Student: A phenylalanine on one of the target's strands lies amid the binder's hydrophobic side chains, with a loop and a polar helix nearby. The target is ABC-three component system middle component 2, from Enterococcus.

Its sequence is: MKTKPFNSNTEISLRILLTLLCNQSNTNLTTDRIAILDFVTIYSREFGISENSLHGDNDFSFTEYATRRKQINENIKQLVLKRLIKISATDNGFTYSITEAGKKVAKSLSSEYAKQYLYYANLAKEYVQNKSETDIARLIAEESARALRRR

The starting minibinder, 76 residues long, is: SDDKEGVKEALEYIKNANFSPLRKKIASNLNEEYLKEIGKGVKEIKTTDKKERKKQIRKVVNEVLIKAYLESDDDQ

Folding the sequences together gives this model.
Amino acid sequence: MKTKPFNSNTEISLRILLTLLCNQSNTNLTTDRIAILDFVTIYSREFGISENSLHGDNDFSFTEYATRRKQINENIKQLVLKRLIKISATDNGFTYSITEAGKKVAKSLSSEYAKQYLYYANLAKEYVQNKSETDIARLIAEESARALRRR
Amino acid sequence: SDDKEGVKEALEYIKNANFSPLRKKIASNLNEEYLKEIGKGVKEIKTTDKKERKKQIRKVVNEVLIKAYLESDDDQ
């Protein structure tokens, strides 16, 4: 079966929870950082951190990143309202962390996709932790340009 | 509310804080209802310690800014 990214609000919300579960030690998770982590998780092969990616043969594009980033912001607000994640006001802007209720939801996810997501999310965490948001935005743009040339 | 000095301090914090661009935008656009929430929160502060009182005023302000952000269409 061809693995297309599923990007319903429910799916994006669950991926945000899994990302925050993997990154509990990071106290500076802005919306941009969360979006970057999710994107690198999904396209880990394209970033050279694994031999496979969750989203297989799907095209990688900067347009998809921008659309995904907007969806993530909307779902983050919903997750805060549901008390599954917590928002904090910091000098770096608003940052997010998972609550105990959010952890229960994330840990209850037993699907093969959720298990695979966590595997790639841990690789993405290590890849992203030493890079600025500017560095990652540049890498996303470079990978998007590379993907367009391959079409 | 008799706590005019506390509300003034909250407004000075908003004016002078090194906020991110998003938080500055939200703060500059606070409507009357959000400003009333700030006043209510400041009125409920009970400490007389100057340092702790300042900290609690800042907390009230930031909680209202978060609420305004969550209720808005704004994006970080």
């Amino acid at each position: 079966m061809k693995t297309k990214p599923f990007n319903s609000n429910t799916e994006i919300s669950l991926r945000i929870l899994l990302t925050l579960l993997c990154n509990q030690s990071n106290t500076n998770l802005t919306t941009d950082r969360i979006a970057i982590l999710d994107f690198v998780t999904i396209y880990s092969r394209e970033f050279g951190i694994s031999e496979n990616s969750l989203h297989g043969d799907n095209d990688f594009s900067f347009t998809e990143y921008a659309t995904r980033r907007k969806q993530i912001n909307e779902n983050i607000k919903q997750l805060v309202l549901k008390r599954l994640i917590k928002i904090s006001a910091t000098d770096n802007g608003f940052t997010y962390s998972i609550t105990e209720a959010g952890k229960k939801v994330a840990k209850s996810l037993s699907s093969e996709y959720a298990k695979q997501y966590l595997y790639y999310a841990n690789l993405a965490k290590e890849y992203v932790q030493n890079k600025s948001e500017t560095d990652i935005a540049r890498l996303i743009a470079e990978e998007s340009a590379r993907a367009l040339r391959r079409r | 509310s008799d706590d005019k000095e506390g509300v003034k301090e909250a407004l000075e914090y908003i004016k002078n804080a090194n906020f991110s661009p998003l938080r500055k935008k939200i703060a500059s656009n606070l409507n009357e209802e959000y400003l009333k929430e700030i006043g209510k929160g400041v009125k409920e502060i009970k400490t007389t310690d100057k340092k702790e009182r300042k900290k609690q005023i800042r907390k009230v302000v930031n909680e209202v800014l978060i609420k305004a952000y969550l209720e808005s269409d704004d994006d970080q």

Tutor: That is the target's F94, which the binder's L22, I26, I66, Y69 and Q76 all touch. Every structure and change in binding here comes from computation on predicted interfaces, and none is measured.

Student: What about Y69->H with Q76->D? Binder Y69 hydrogen-bonds to target N73 and K77 and rests against K77, I87 and F94. Binder Q76 bonds to target T31, R69 and the F94 backbone.

Tutor: Computed binding goes down, and no reliable pose emerges. Both replacements are shorter, so they may not span the same gaps.

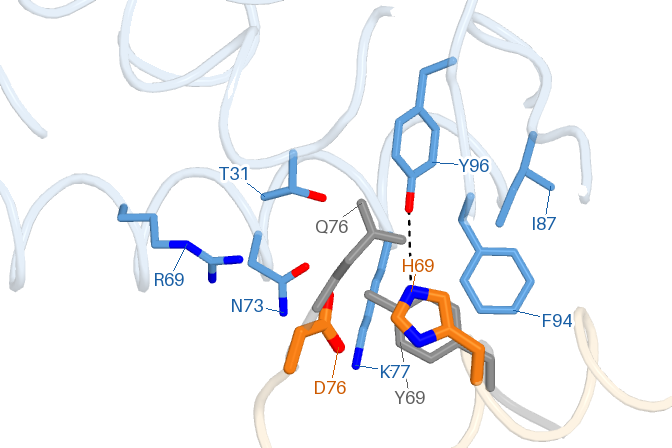
Y69->H and Q76->D near target T31, R69, N73, K77 and F94, with old side chains gray, new ones orange and target residues blue. Here and below, any dashes link polar atoms that lie close in one sampled model; only those that persist from model to model count as bonds in the text.

Student: And I66->V with D75->E? Binder I66, in the fourth helix, lies against target I87, S88, A89 and F94. Binder D75 forms a salt bridge with target R69 and a hydrogen bond with N73.

Tutor: The modelled interaction gets much weaker, and the binder's placement is uncertain. Valine may underfill the space, or glutamate may overshoot its partners.

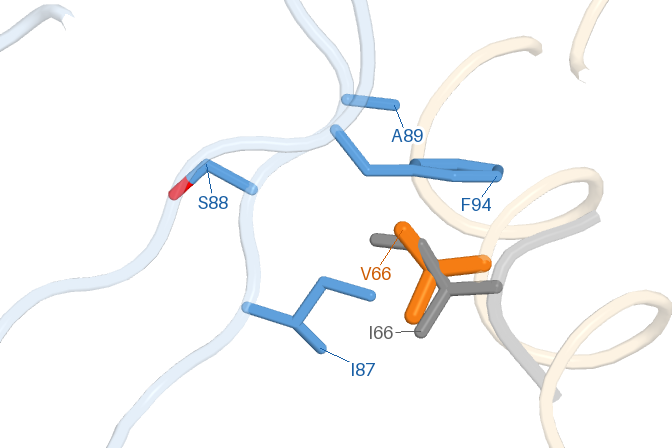
I66->V beside target I87, S88, A89 and F94.

Student: Suppose the same positions take I66->M and D75->N.

Tutor: Computed binding falls, again without a dependable pose. Methionine is more flexible than isoleucine and asparagine has no charge for a salt bridge; either could matter.

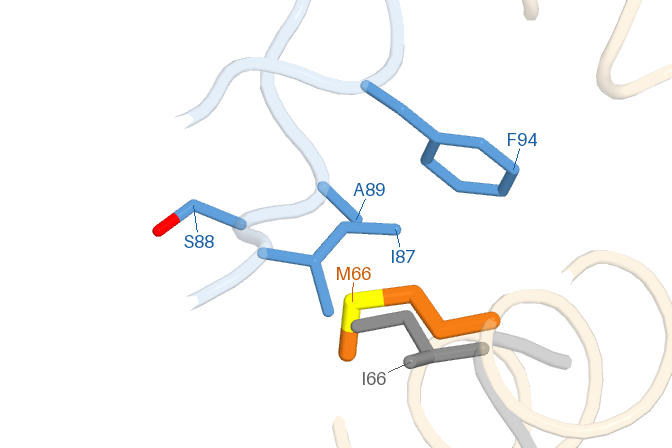
I66->M beside target I87, S88, A89 and F94.

Student: How does Y69->V with L70->I fare? Binder L70, next to the tyrosine, touches target K77 and V80.

Tutor: There is a large drop in computed binding, with no trustworthy structure to inspect. Losing the ring probably costs contact, and both new residues are beta-branched, which suits a helix less well.

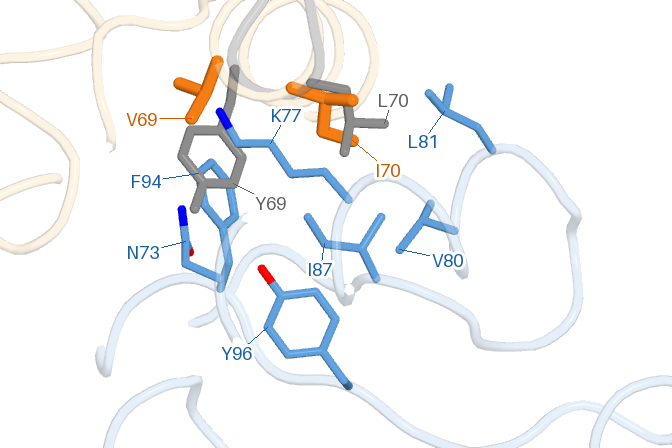
Y69->V and L70->I near target N73, K77, V80, I87 and F94.

Student: What of N18->K with R23->Q? Binder N18 only grazes target D91, and binder R23 hydrogen-bonds to the target's T90 backbone.

Tutor: The modelled interaction gets much stronger, making this candidate the incumbent. K18 settles against D91, while Q23 bonds to the T90 and G93 backbones and touches G93 and F94. Binder R58 gains a salt bridge with D91 and binder N62 a bond to the A89 backbone, though Q76 loses its packing on F94. Lysine plausibly suits the acidic loop and glutamine its backbone, but their shares can't be separated.

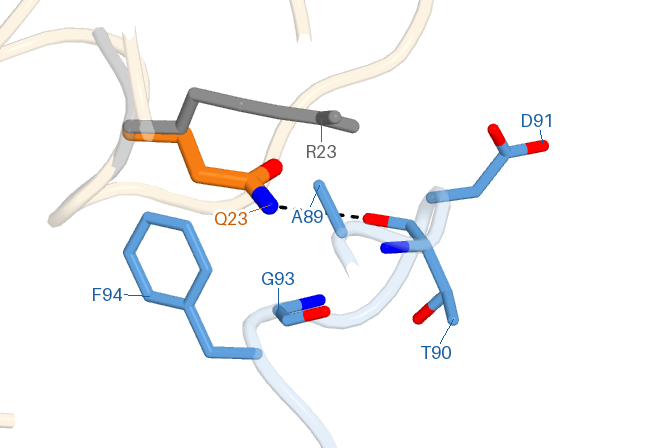
R23->Q beside target A89, T90, D91, G93 and F94.

Student: From there, what if Q23->T joins D75->E, altering the residues that hold the target's loop backbone and its R69?

Tutor: Computed binding drops steeply. T23 only brushes G93 and F94, and E75 loses its bonds to R69 and N73 while nearing the target's like-charged E74. The bridge from binder R58 to D91 goes too. Threonine seems too short and glutamate too long.

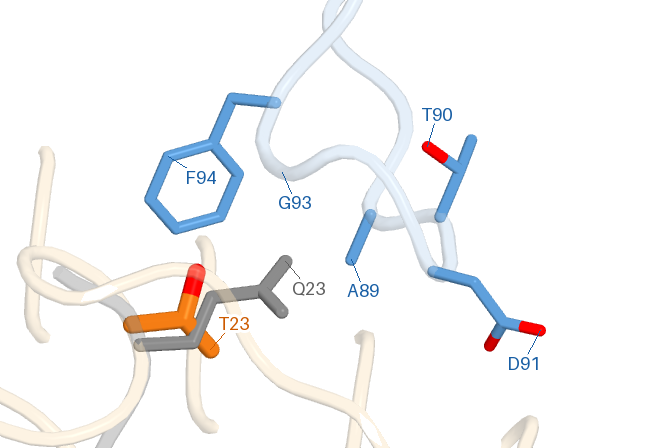
Q23->T beside target T90, G93 and F94.

Student: What about S20->N with D74->W? Binder S20 skims target D91, N92 and G93, and binder D74 bonds to target K77 through its own backbone.

Tutor: This gives a weaker modelled interaction. N20 lies against N92 and G93, and W74 keeps the backbone bond, but binder N62 loses its bond to A89. These contacts don't clearly explain the decline.

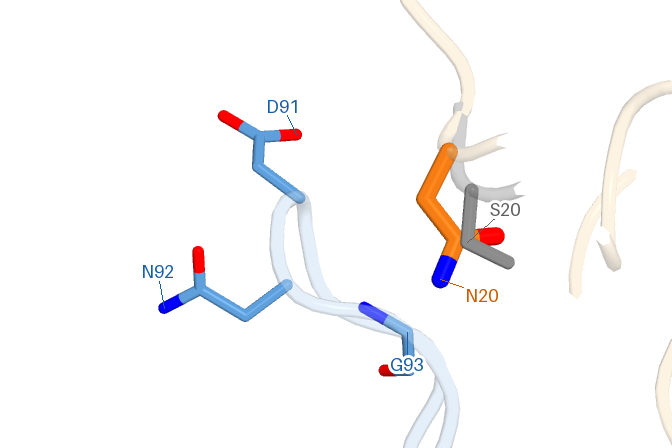
S20->N beside target D91, N92 and G93.

Student: And F19->Y with S20->T? Binder F19 makes only glancing contact with target D91, much like S20.

Tutor: Computed binding goes up, so both changes enter the incumbent. T20 rests against target N92, Y19 has no lasting target contact, and binder Q76 regains its packing on F94. Threonine's extra methyl may fit the loop, though an indirect effect of the tyrosine is possible.

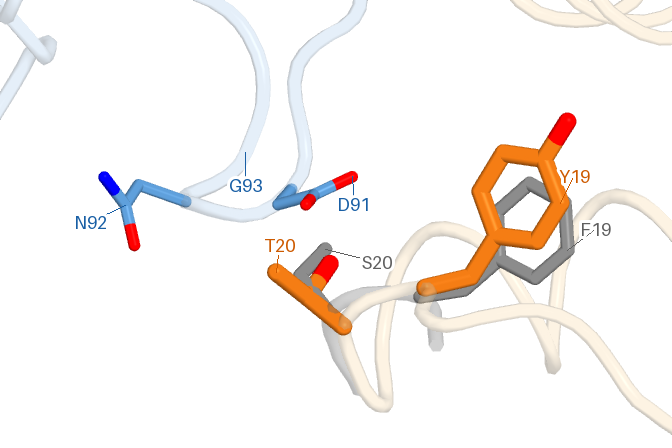
S20->T and F19->Y near target D91, N92 and G93.

Student: How about I26->V with Y34->Q? Binder I26 leans on target F94, while binder Y34 has no regular contact with the target.

Tutor: The modelled interaction weakens. V26 hardly reaches F94 and Q34 stays clear of the target. Farther away, binder D75 loses its bonds to R69 and N73, and Q76 its bond to T31. Thinner packing on F94 may be responsible, or a shift within the binder.

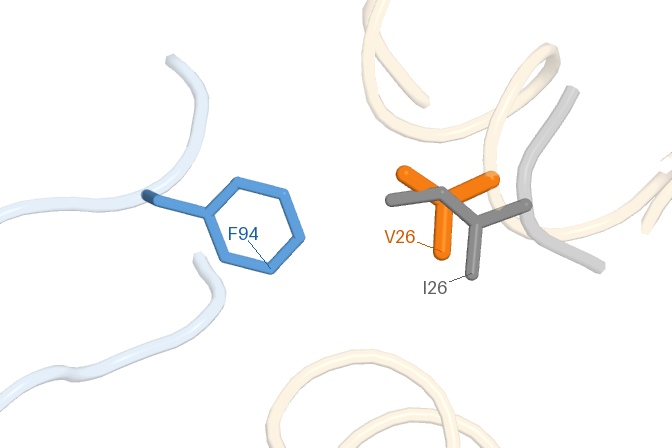
I26->V beside target F94.

Student: What happens with Y69->F and Q76->F, at the residues that bond to target N73 and T31?

Tutor: Computed binding goes far down. F69 keeps the packing and the backbone bond to K77 but has no hydroxyl for N73. F76 retains only its backbone bond to target R69, and binder D75 loses its salt bridge and touches target K70. This patch appears to need polar groups that a bare ring lacks.

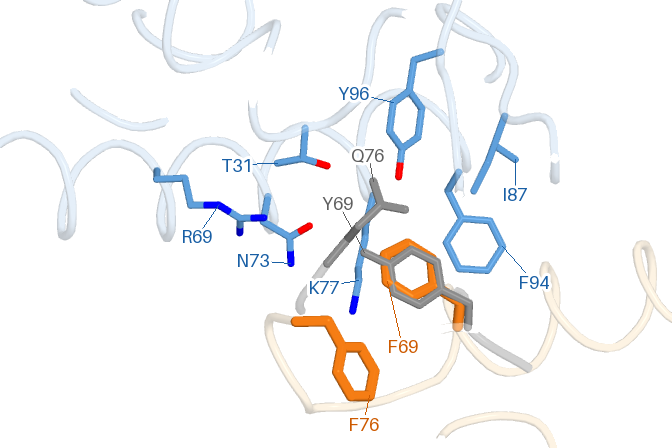
Y69->F and Q76->F near target T31, R69, N73, K77 and F94.

Student: And N62->D with D74->L? Binder N62 touches target A89 and bonds to its backbone; D74 has its backbone bond to target K77.

Tutor: Computed binding stays about level, and the incumbent remains. D62 still touches A89 without the bond, and binder Q76 lets go of T31, so both bonds look dispensable. L74 keeps the link to K77, which needs only the main chain.

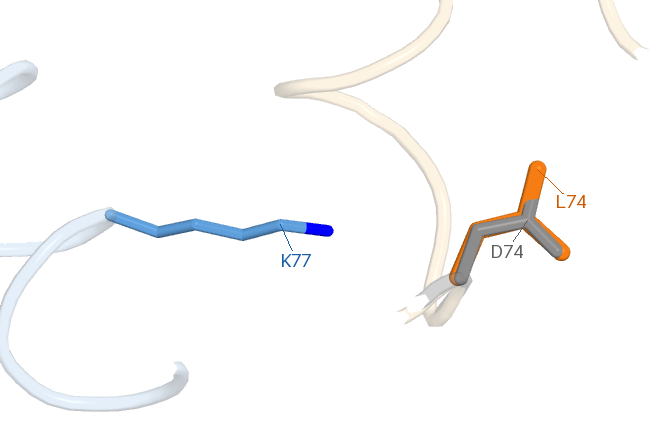
D74->L beside target K77.

Student: Take Y69->N with D75->A, at the ring against target K77, I87 and F94 and the acid paired with target R69.

Tutor: A much weaker modelled interaction results. N69 keeps only F94 contact and the backbone bond to K77, A75 scarcely meets R69 or N73, and binder Q76 loses its hydrogen bonds. The smaller side chains probably leave the binder's tail unanchored.

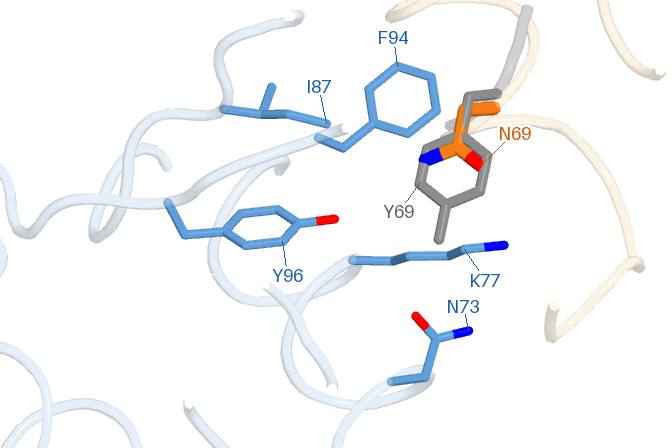
Y69->N near target N73, K77, I87 and F94.

Student: What about S28->A with D74->L? Binder S28 has no settled target contact, and D74 holds target K77 by its backbone.

Tutor: The modelled interaction is essentially unchanged. A28 stays off the target, L74 preserves the backbone bond, and binder Q76 again releases T31. Neither replaced side chain seems to contribute much.

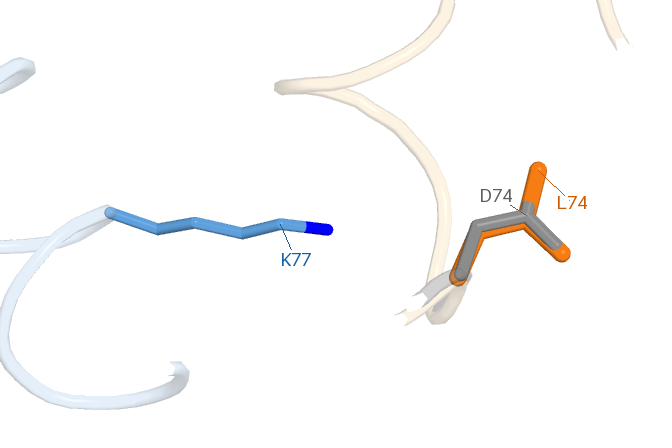
D74->L beside target K77.

Student: And K54->L with N62->D? Binder K54 makes no sustained target contact, while N62 sits at target A89.

Tutor: Computed binding holds roughly steady. L54 stays away from the target, and D62 touches A89. The hydrogen bonds to A89 and T31 are again lost, apparently at little cost.

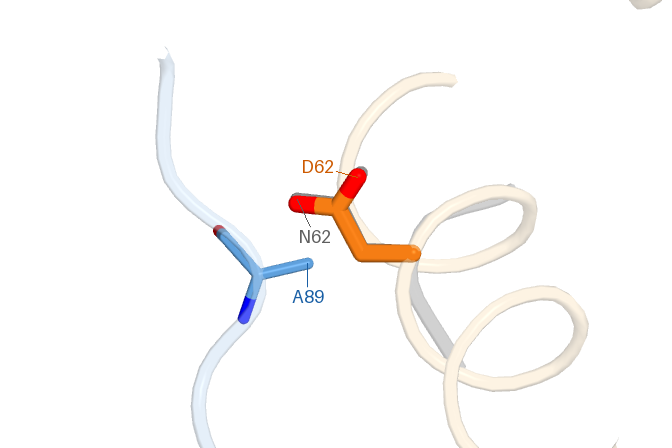
N62->D beside target A89.

Student: How does Q23->V with L65->H do? Binder Q23 now bonds to the target's T90 backbone and touches G93 and F94; binder L65 just brushes F94.

Tutor: The modelled interaction weakens sharply. V23 has no stable target contact and H65 still only brushes F94. Binder K18 slips off D91, and Q76 loses its bond to F94. Like threonine, valine probably falls short of the loop, though histidine may also disturb the binder's packing.

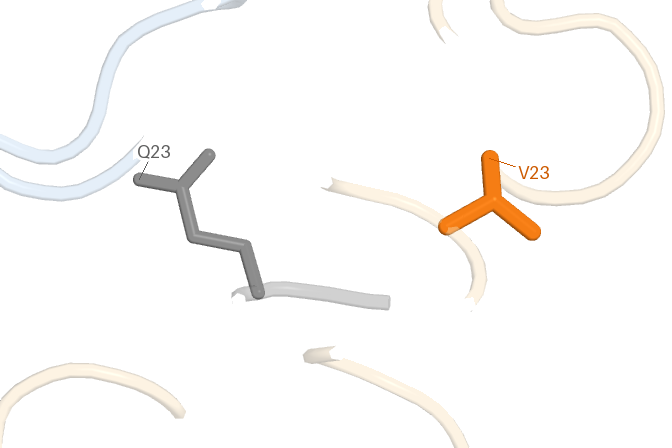
Close-up of the binder change Q23->V.

Student: What about K18->S with N62->Q, where the old residues rest against target D91 and A89?

Tutor: Computed binding goes down a long way. S18 only grazes D91, whereas Q62 keeps both the packing and the bond at A89. That points toward the loss of a long, positive side chain by the acidic loop, though the glutamine could contribute.

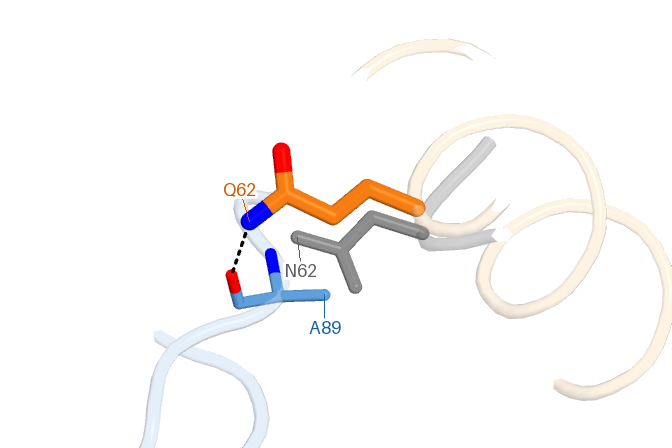
N62->Q beside target A89.

Student: And D75->N with Q76->Y, in the tail that grips target R69, N73, T31 and F94?

Tutor: The modelled interaction gets weaker. N75 leaves R69 and N73 to bond with target E74, and Y76 keeps only its backbone bond to R69. The missing charge and the bulky ring probably both disrupt the polar network.

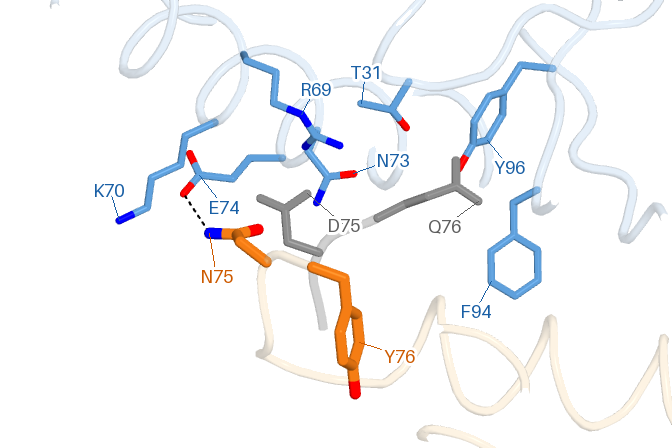
Q76->Y and D75->N near target T31, R69, N73, E74 and F94.

Student: Which design comes out best overall?

Tutor: The incumbent carrying N18->K, F19->Y, S20->T and R23->Q. Its interface is confidently predicted, and its computed binding is far stronger than the start's.

Its sequence is: SDDKEGVKEALEYIKNAKYTPLQKKIASNLNEEYLKEIGKGVKEIKTTDKKERKKQIRKVVNEVLIKAYLESDDDQ

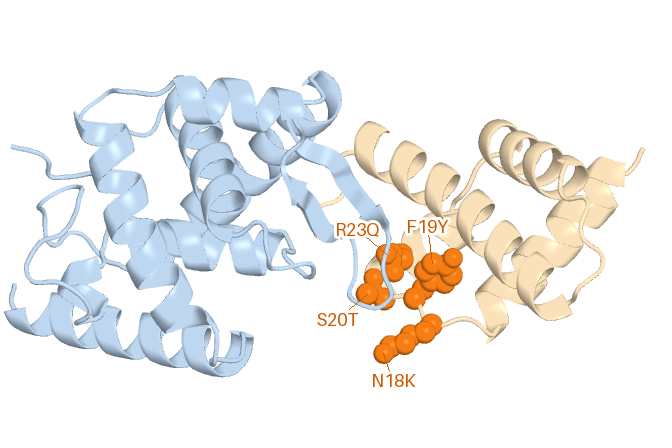
The whole final complex, with the target pale blue, the binder pale orange and side chains that differ from the start as orange spheres.

Student: So what does this target want from a binder?

Tutor: The predictions favor hydrophobic cover over target F94, I87 and V80, supplied by binder L22, I26, I66, Y69 and L70, with the tyrosine's hydroxyl reaching N73. At the target's loop, they favor positive K18 and R58 near D91, T20 against N92, and Q23 reaching the T90 backbone. In the binder's tail, they favor the short acid D75 for target R69 and polar Q76 by the F94 backbone.

Binder positions 28, 54, 62 and 74 tolerate some substitution. Since changes come in pairs, individual blame is uncertain, but the predictions argue against shortening residues 18, 23, 26 or 69, replacing I66, lengthening or neutralizing D75, and putting an aromatic ring at 76.